Substitutions in a minibinder against a PadR family regulator

The target is a PadR family transcriptional regulator.

Target sequence: MVPCPEAMRIGSMVKFYTLCLLKEGPKHGYDLLTQLKVKLDSGISTSQVYPFLASLEKHGYIAVKRTGQRGKKVYRLTAEGQLFVNGFLQRFGDLVHLALEPKLRSCTHCGCKLLEGGVQERMGGRKLTFCCHHCAGSFRKMHH

Starting minibinder sequence: MTRDQFIDFFREMLKLYAASEKDGSDPSFSELLKNPDALVEILSSPRFLRLFQREMKEFFSKI

The predicted pose of the binder on its target:
Amino acid sequence: MVPCPEAMRIGSMVKFYTLCLLKEGPKHGYDLLTQLKVKLDSGISTSQVYPFLASLEKHGYIAVKRTGQRGKKVYRLTAEGQLFVNGFLQRFGDLVHLALEPKLRSCTHCGCKLLEGGVQERMGGRKLTFCCHHCAGSFRKMHH
Amino acid sequence: MTRDQFIDFFREMLKLYAASEKDGSDPSFSELLKNPDALVEILSSPRFLRLFQREMKEFFSKI
């Protein structure tokens, strides 16, 4: 099974990683390109990155200034750009949570979520999950 | 792009999300970052990949 290529285009990953790098702090354009090439191990070029930066600027999500030595362009997220990126990260988190939720087990006594570990005890011919022996003991006392 | 590149990309997104959640109140994501087999299982789900692709597409359609 090929889990990745059909579901995710490289161009969208380039765009998203660009936003992630800008969220770390201001960046020079060449620095962005260099970091994207290292991270994605692909033939990423200026023709994939700079038009996206121009679009972000047009939408007011980044600001561009010539600062530092030699007046090189520095790109930075605006306040609106920060909100835009944070909104996406929240939706990403919601998606991951929905996918992860069915794989989590719940402590039978306290309801906390676990992915691994905990205590398994047989009660009434069923195997019940608890986050610790205290929860298992408490449940046993309450539910003979 | 390779499967390993996509997995690494997804792991980096999780790290960014966990950092943006500043107060760190959702242990599900720290559990996922500690469990590479669970991460691979989620990324192997066709339903999850379709939903993720749709979100990426919708997000970038605005720019």
């Amino acid at each position: 099974m090929v889990p990745c290529p059909e579901a995710m285009r490289i161009g969208s990953m380039v765009k998203f990683y660009t936003l992630c790098l800008l969220k770390e702090g201001p960046k020079h354009g060449y620095d962005l390109l260099t970091q994207l090439k290292v991270k994605l191990d692909s033939g990423i070029s200026t023709s994939q990155v700079y038009p996206f930066l121009a679009s972000l600027e047009k939408h007011g999500y980044i600001a561009v200034k010539r600062t530092g030595q030699r007046g090189k362009k520095v790109y930075r997220l605006t306040a609106e750009g920060q909100l835009f990126v944070n909104g996406f990260l929240q939706r990403f988190g919601d998606l991951v949570h929905l996918a992860l939720e069915p794989k989590l087990r719940s402590c039978t006594h306290c309801g906390c979520k676990l992915l691994e570990g905990g205590v398994q005890e047989r009660m009434g011919g069923r195997k019940l999950t608890f986050c610790c022996h205290h929860c298992a003991g408490s449940f046993r006392k309450m539910h003979h | 792009m390779t499967r390993d590149q996509f997995i690494d990309f997804f792991r980096e997104m999780l790290k960014l999300y966990a950092a943006s959640e500043k107060d760190g109140s959702d242990p599900s994501f720290s559990e996922l970052l500690k469990n590479p087999d669970a991460l691979v299982e989620i990324l192997s789900s066709p339903r999850f990949l379709r939903l993720f692709q749709r979100e990426m597409k919708e997000f970038f359609s605005k720019i």

Every structure and outcome here is a computational prediction, not a laboratory measurement.

Trial 1 makes Ile42Val in the binder's third helix. Compared with the reference, meaning the best design so far, the predicted binding outcome is a wash. Ile42 rests against the target's Ala99, Leu100 and Lys103, while the shorter valine only grazes the first two, so close packing here seems dispensable. The starting design remains the reference.

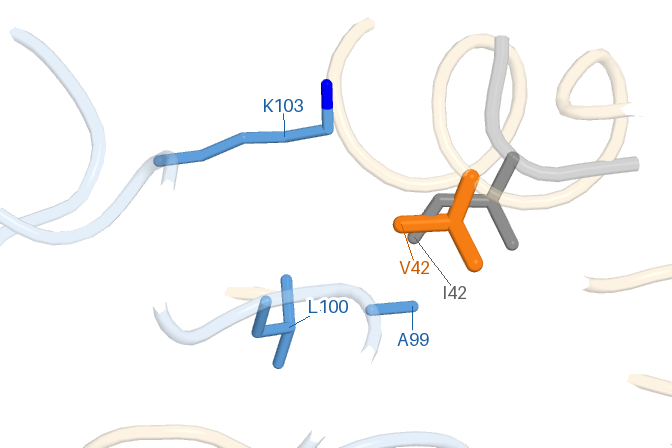
Ile42Val beside target Ala99, Leu100 and Lys103, with the old side chain gray, the new one orange and target residues blue. Each close-up shows one of several predicted models, with close polar atoms joined by dashes; the text counts only contacts that most of the models share.

Trial 2 combines Arg3Glu, Phe9Ala and Ile63Gln. The verdict is greatly reduced predicted binding. In helix 1, alanine gives up Phe9's contacts with target Met13, Phe16 and Tyr17. At the binder's tail, Gln63 keeps target Phe84 but loses Phe52, Leu56 and a hydrogen bond to Ser55. Glu3 gains contact with the target's N-terminus. Lost hydrophobic burial is the likely cause, though no single substitution can be blamed, and all are discarded.

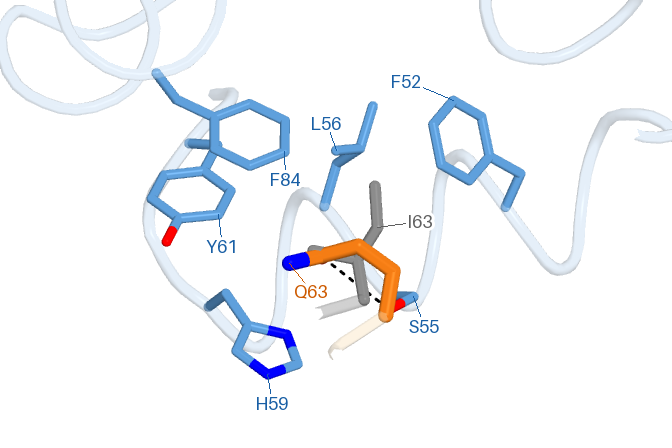
Ile63Gln with target Phe52, Ser55, Leu56 and Phe84.

Trial 3 tests Gln5Tyr in helix 1, and this variant is predicted to bind about as well as the reference. Both residues hydrogen-bond to the backbone of target Leu40. The ring also leans on that leucine, without evident benefit, so Gln5 stays.

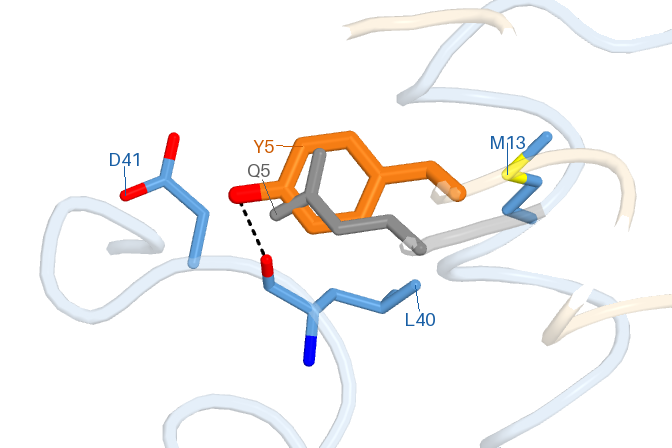
Gln5Tyr with target Met13, Leu40 and Asp41.

In trial 4, the binder carries Phe9Trp, Glu41Trp and Met56Tyr, and its modelled association is disfavored relative to the reference. Trp9 adds target Met8 to the old contacts, Trp41 forfeits the salt bridge to target Lys103, and Tyr56 trades target Met8 and Phe88 for Phe16. These bulkier rings may fit poorly, but their effects cannot be separated. None is kept.

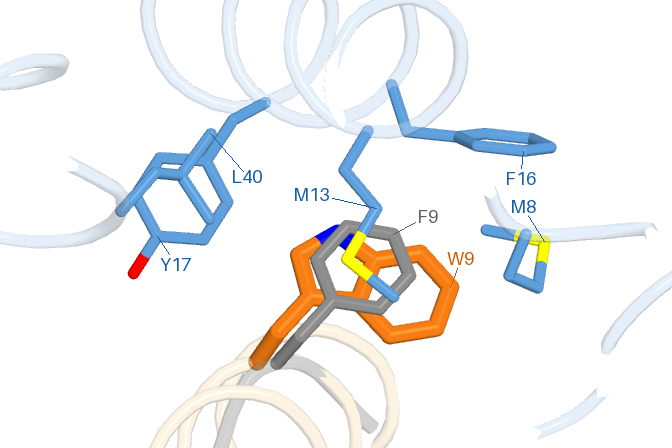
Phe9Trp with target Met8, Met13, Phe16 and Tyr17.

Trial 5, Gln5Ser, yields parity in predicted affinity. Serine loses the hydrogen bond to the backbone of target Leu40. Since glutamine, tyrosine and serine fare alike, this position probably contributes little. The reference is unchanged.

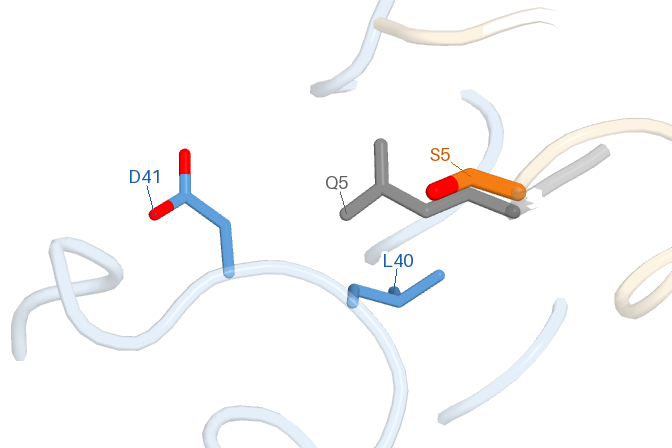
Gln5Ser with target Leu40 and Asp41.

Once Glu12Ala, Ser44Asp and Phe52Ala are made in trial 6, the binder is expected to grip the target more loosely. The binder's Phe52, in helix 4, nestles among target Met8, Phe92 and Leu95, a nonpolar patch that alanine hardly reaches. Ala12 loses target Tyr17 and the salt bridge to Lys39, while position 44 has little contact to lose. That bridge also vanishes in trial 1 without penalty, making the missing ring the likelier cause. The set is dropped.

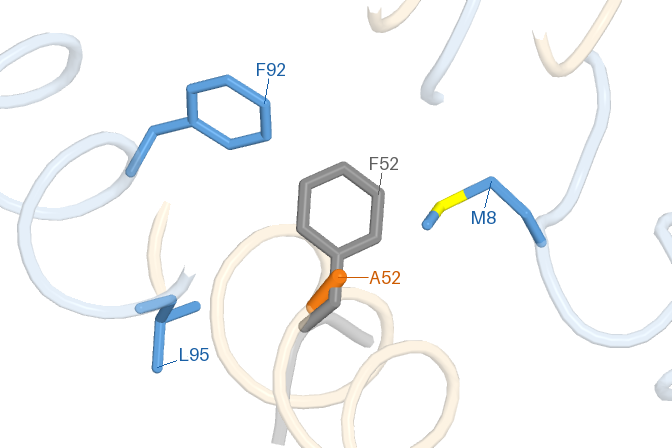
Phe52Ala with target Met8, Phe92 and Leu95.

Trial 7 introduces Ser20Gln, Ser28Asn and Lys57Asn. Against the reference, the computed binding outcome is a gain. Both serines only skim the target. Gln20 now lies against target Asn86 and Leu89 and hydrogen-bonds to the Asn86 backbone, while Asn28, in helix 2, meets target Leu104 and Leu115 and bonds to the Leu115 backbone. Position 57 has no lasting contact either way. The longer amides plausibly span gaps that serine cannot, and this variant becomes the reference.

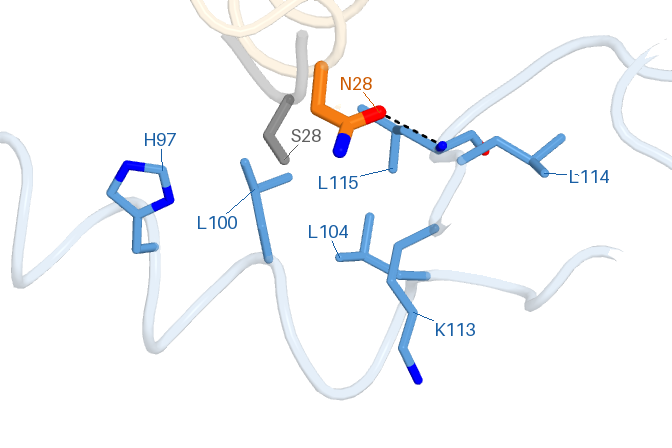
Ser28Asn with target Leu104, Lys113, Leu114 and Leu115.

Trial 8 makes Ile7Leu, Leu14Tyr and Tyr17Lys, all in helix 1. The verdict is a large drop in predicted binding. Tyr14 loses leucine's hold on target Phe92 and Val96, and Lys17 largely vacates the surface that Tyr17 covers at target Leu89, Gln90, Phe92 and Gly93. Position 7 is peripheral. The hydrogen bonds from binder Gln20 and Asn28 also disappear, suggesting that the disruption spreads. The reference stands.

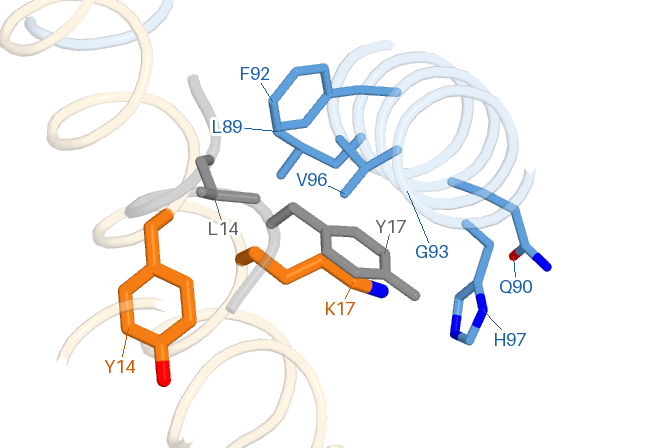
Tyr17Lys and Leu14Tyr with target Leu89, Phe92, Gly93 and Val96.

Trial 9 tests Glu55Leu in helix 4, and this variant is predicted to bind the target better. Glutamate forms a salt bridge with target Arg91 and touches Leu95. Leucine sacrifices the bridge but sits against target Phe88, Arg91 and Phe92. Covering those aromatic rings is apparently worth more than the charge pair, perhaps because binder Glu58 still pairs with the arginine. Leu55 joins the reference.

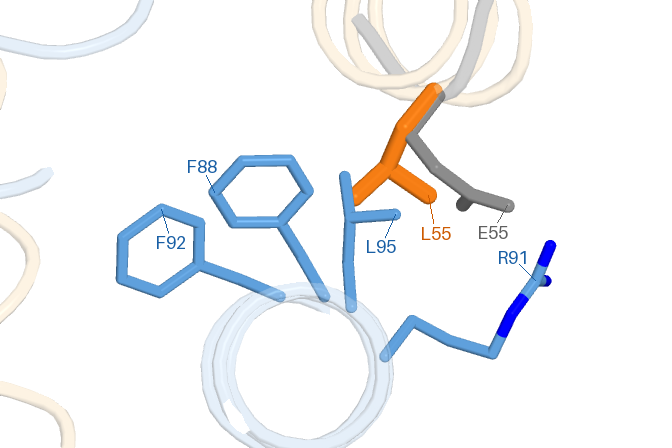
Glu55Leu with target Phe88, Arg91, Phe92 and Leu95.

For the binder carrying Met1Pro, Phe29Val and Leu49Arg in trial 10, modelled association is favored over the reference. Pro1 keeps methionine's contacts with target Met8 and Met13. Val29 withdraws from target Val96, His97 and Leu100, and Arg49 has no stable partner on the target. Although binder Ile42 regains target Ala99, the contacts do not explain the gain. All three substitutions are carried forward.

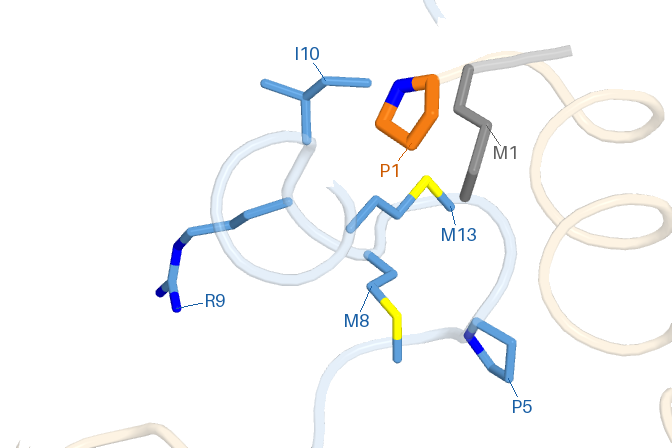
Met1Pro with target Pro5, Met8 and Met13.

Trial 11, with Asp23Gly, Ala38Leu and Leu51Gly, leaves predicted affinity level. In helix 3, Leu38 reaches target Lys103 and Leu115, which alanine does not, while Gly51 surrenders most of the contact with target Leu95. Loop position 23 stays off the interface. The gain and loss may cancel, or both may be minor. None is adopted.

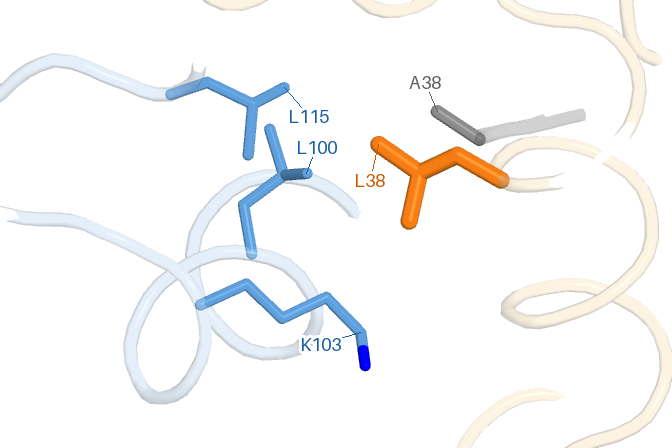
Ala38Leu with target Leu100, Lys103 and Leu115.

With Leu33Ala, Ala38Leu and Lys62Arg in place in trial 12, the binder is expected to hold on about as tightly as the reference. Leu38 again meets target Lys103 and Leu115, position 33 makes no lasting contact, and position 62 still just brushes target His59. The added contact at position 38 thus shows no benefit in either combination, and the reference is retained.

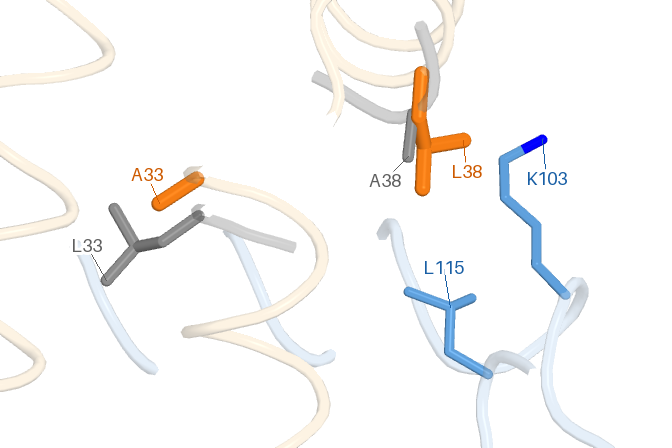
Ala38Leu and Leu33Ala with target Lys103 and Leu115.

Trial 13 combines Leu14Tyr, Arg49Trp and Phe52Trp. The predicted binding outcome, relative to the reference, is a loss. This time Tyr14 keeps target Phe92 and Val96 and hydrogen-bonds to His97, but binder Tyr17 loses its own contacts with Phe92 and His97. Trp49 reaches target Pro3, Cys4 and Ala7, and Trp52 exchanges target Met8 and Leu95 for Ala7 and Phe88. The larger rings may displace better interactions than they add. The set is discarded.

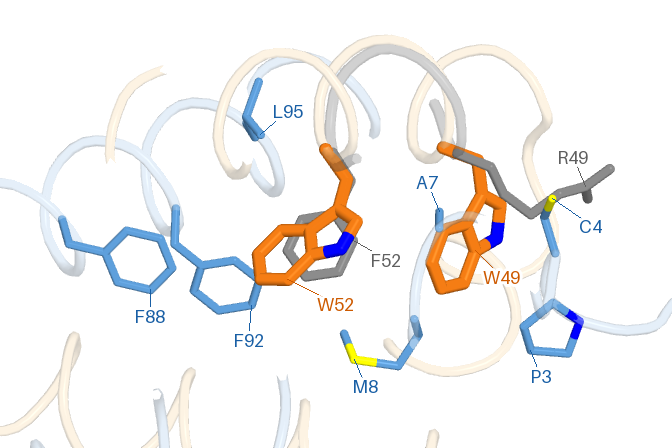
Phe52Trp and Arg49Trp with target Pro3, Ala7, Met8, Phe88 and Phe92.

Trial 14 isolates Lys62Arg, and the verdict is essentially unchanged predicted binding. Arginine preserves the positive charge and makes only glancing contact with target Ser55 and His59, much as lysine does with His59. Lys62 stays.

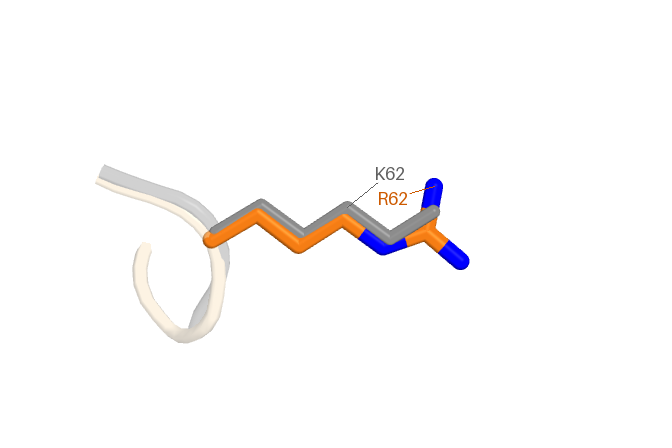
Lys62Arg, with no target residue near enough to be drawn.

Trial 15 tests Leu14Ile, Leu51Phe and Ile63Leu, and this variant is predicted to bind about the same. Ile14 keeps target Phe92 but loses Val96, Phe51 extends from target Leu95 to Leu98, and Leu63 adds target Tyr61 while losing a backbone hydrogen bond to Lys15. Each position remains hydrophobic, which may explain the tolerance. The reference is unchanged.

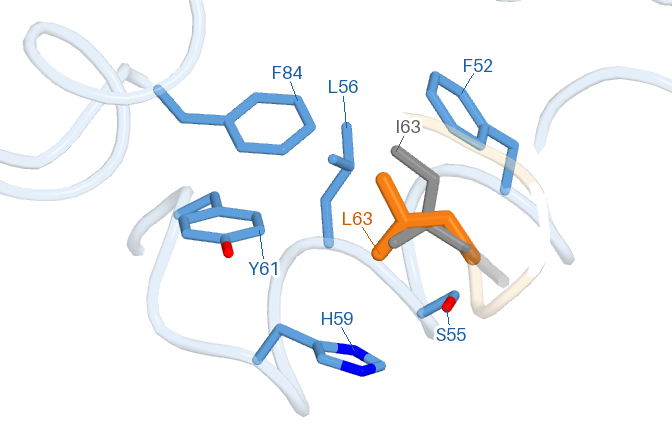
Ile63Leu with target Phe52, His59, Tyr61 and Phe84.

For the binder carrying Glu41Arg in trial 16, computed association is on par with the reference. Reversing this charge in helix 3 replaces a salt bridge to target Lys103 with one to target Glu116. With partners of both signs nearby, either charge seems to serve. Glu41 is retained.

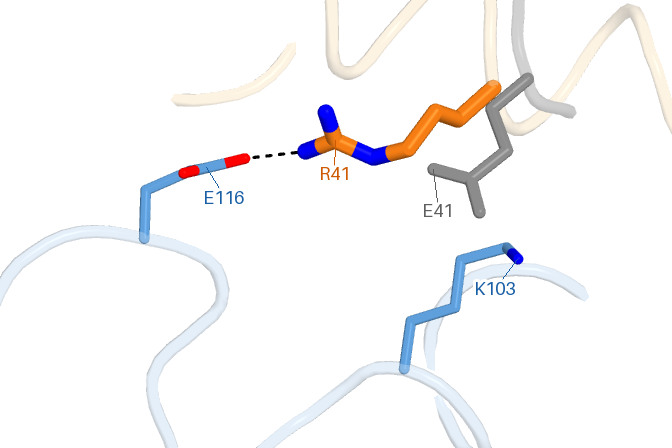
Glu41Arg with target Lys103 and Glu116.

The best design overall is the reference from trial 10, carrying Met1Pro, Ser20Gln, Ser28Asn, Phe29Val, Leu49Arg, Glu55Leu and Lys57Asn. It is predicted to bind far better than the start, and its interface is modelled with confidence.

Final sequence: PTRDQFIDFFREMLKLYAAQEKDGSDPNVSELLKNPDALVEILSSPRFRRLFQRLMNEFFSKI

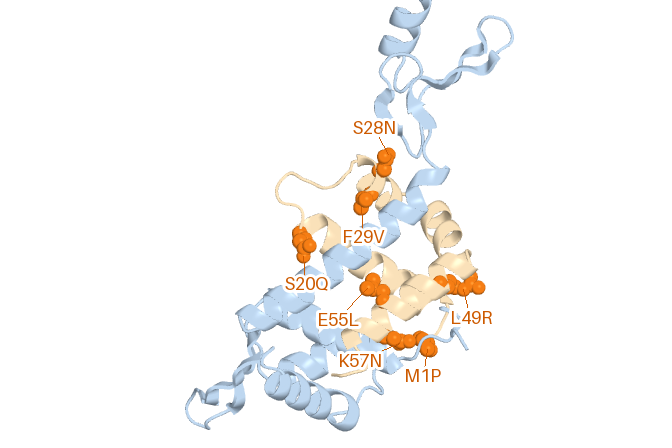
The whole final complex, with the target pale blue, the binder pale orange and side chains that differ from the start as orange spheres.

For this target, the predictions favor a hydrophobic binder face built from helices 1 and 4. Binder Phe9 covers target Met13, Phe16 and Tyr17, while binder Leu14, Tyr17, Phe52 and Leu55 surround target Phe92. The clearest preference, because it is tested alone, is for leucine over glutamate at position 55. Combined substitutions suggest keeping phenylalanine at 9 and 52, tyrosine at 17, and leucine or isoleucine at 14 and 63, with amides at 20 and 28 to reach the target's backbone.

Binder positions 5, 42 and 62 tolerate the replacements tried, and position 41 accepts either charge. The predictions disfavor combinations that strip the central aromatic residues to alanine, put lysine at 17, or crowd the hydrophobic face with larger rings. Extra contacts at the rim do not guarantee a gain, and at the center a nonpolar side chain of fitting size appears to serve best.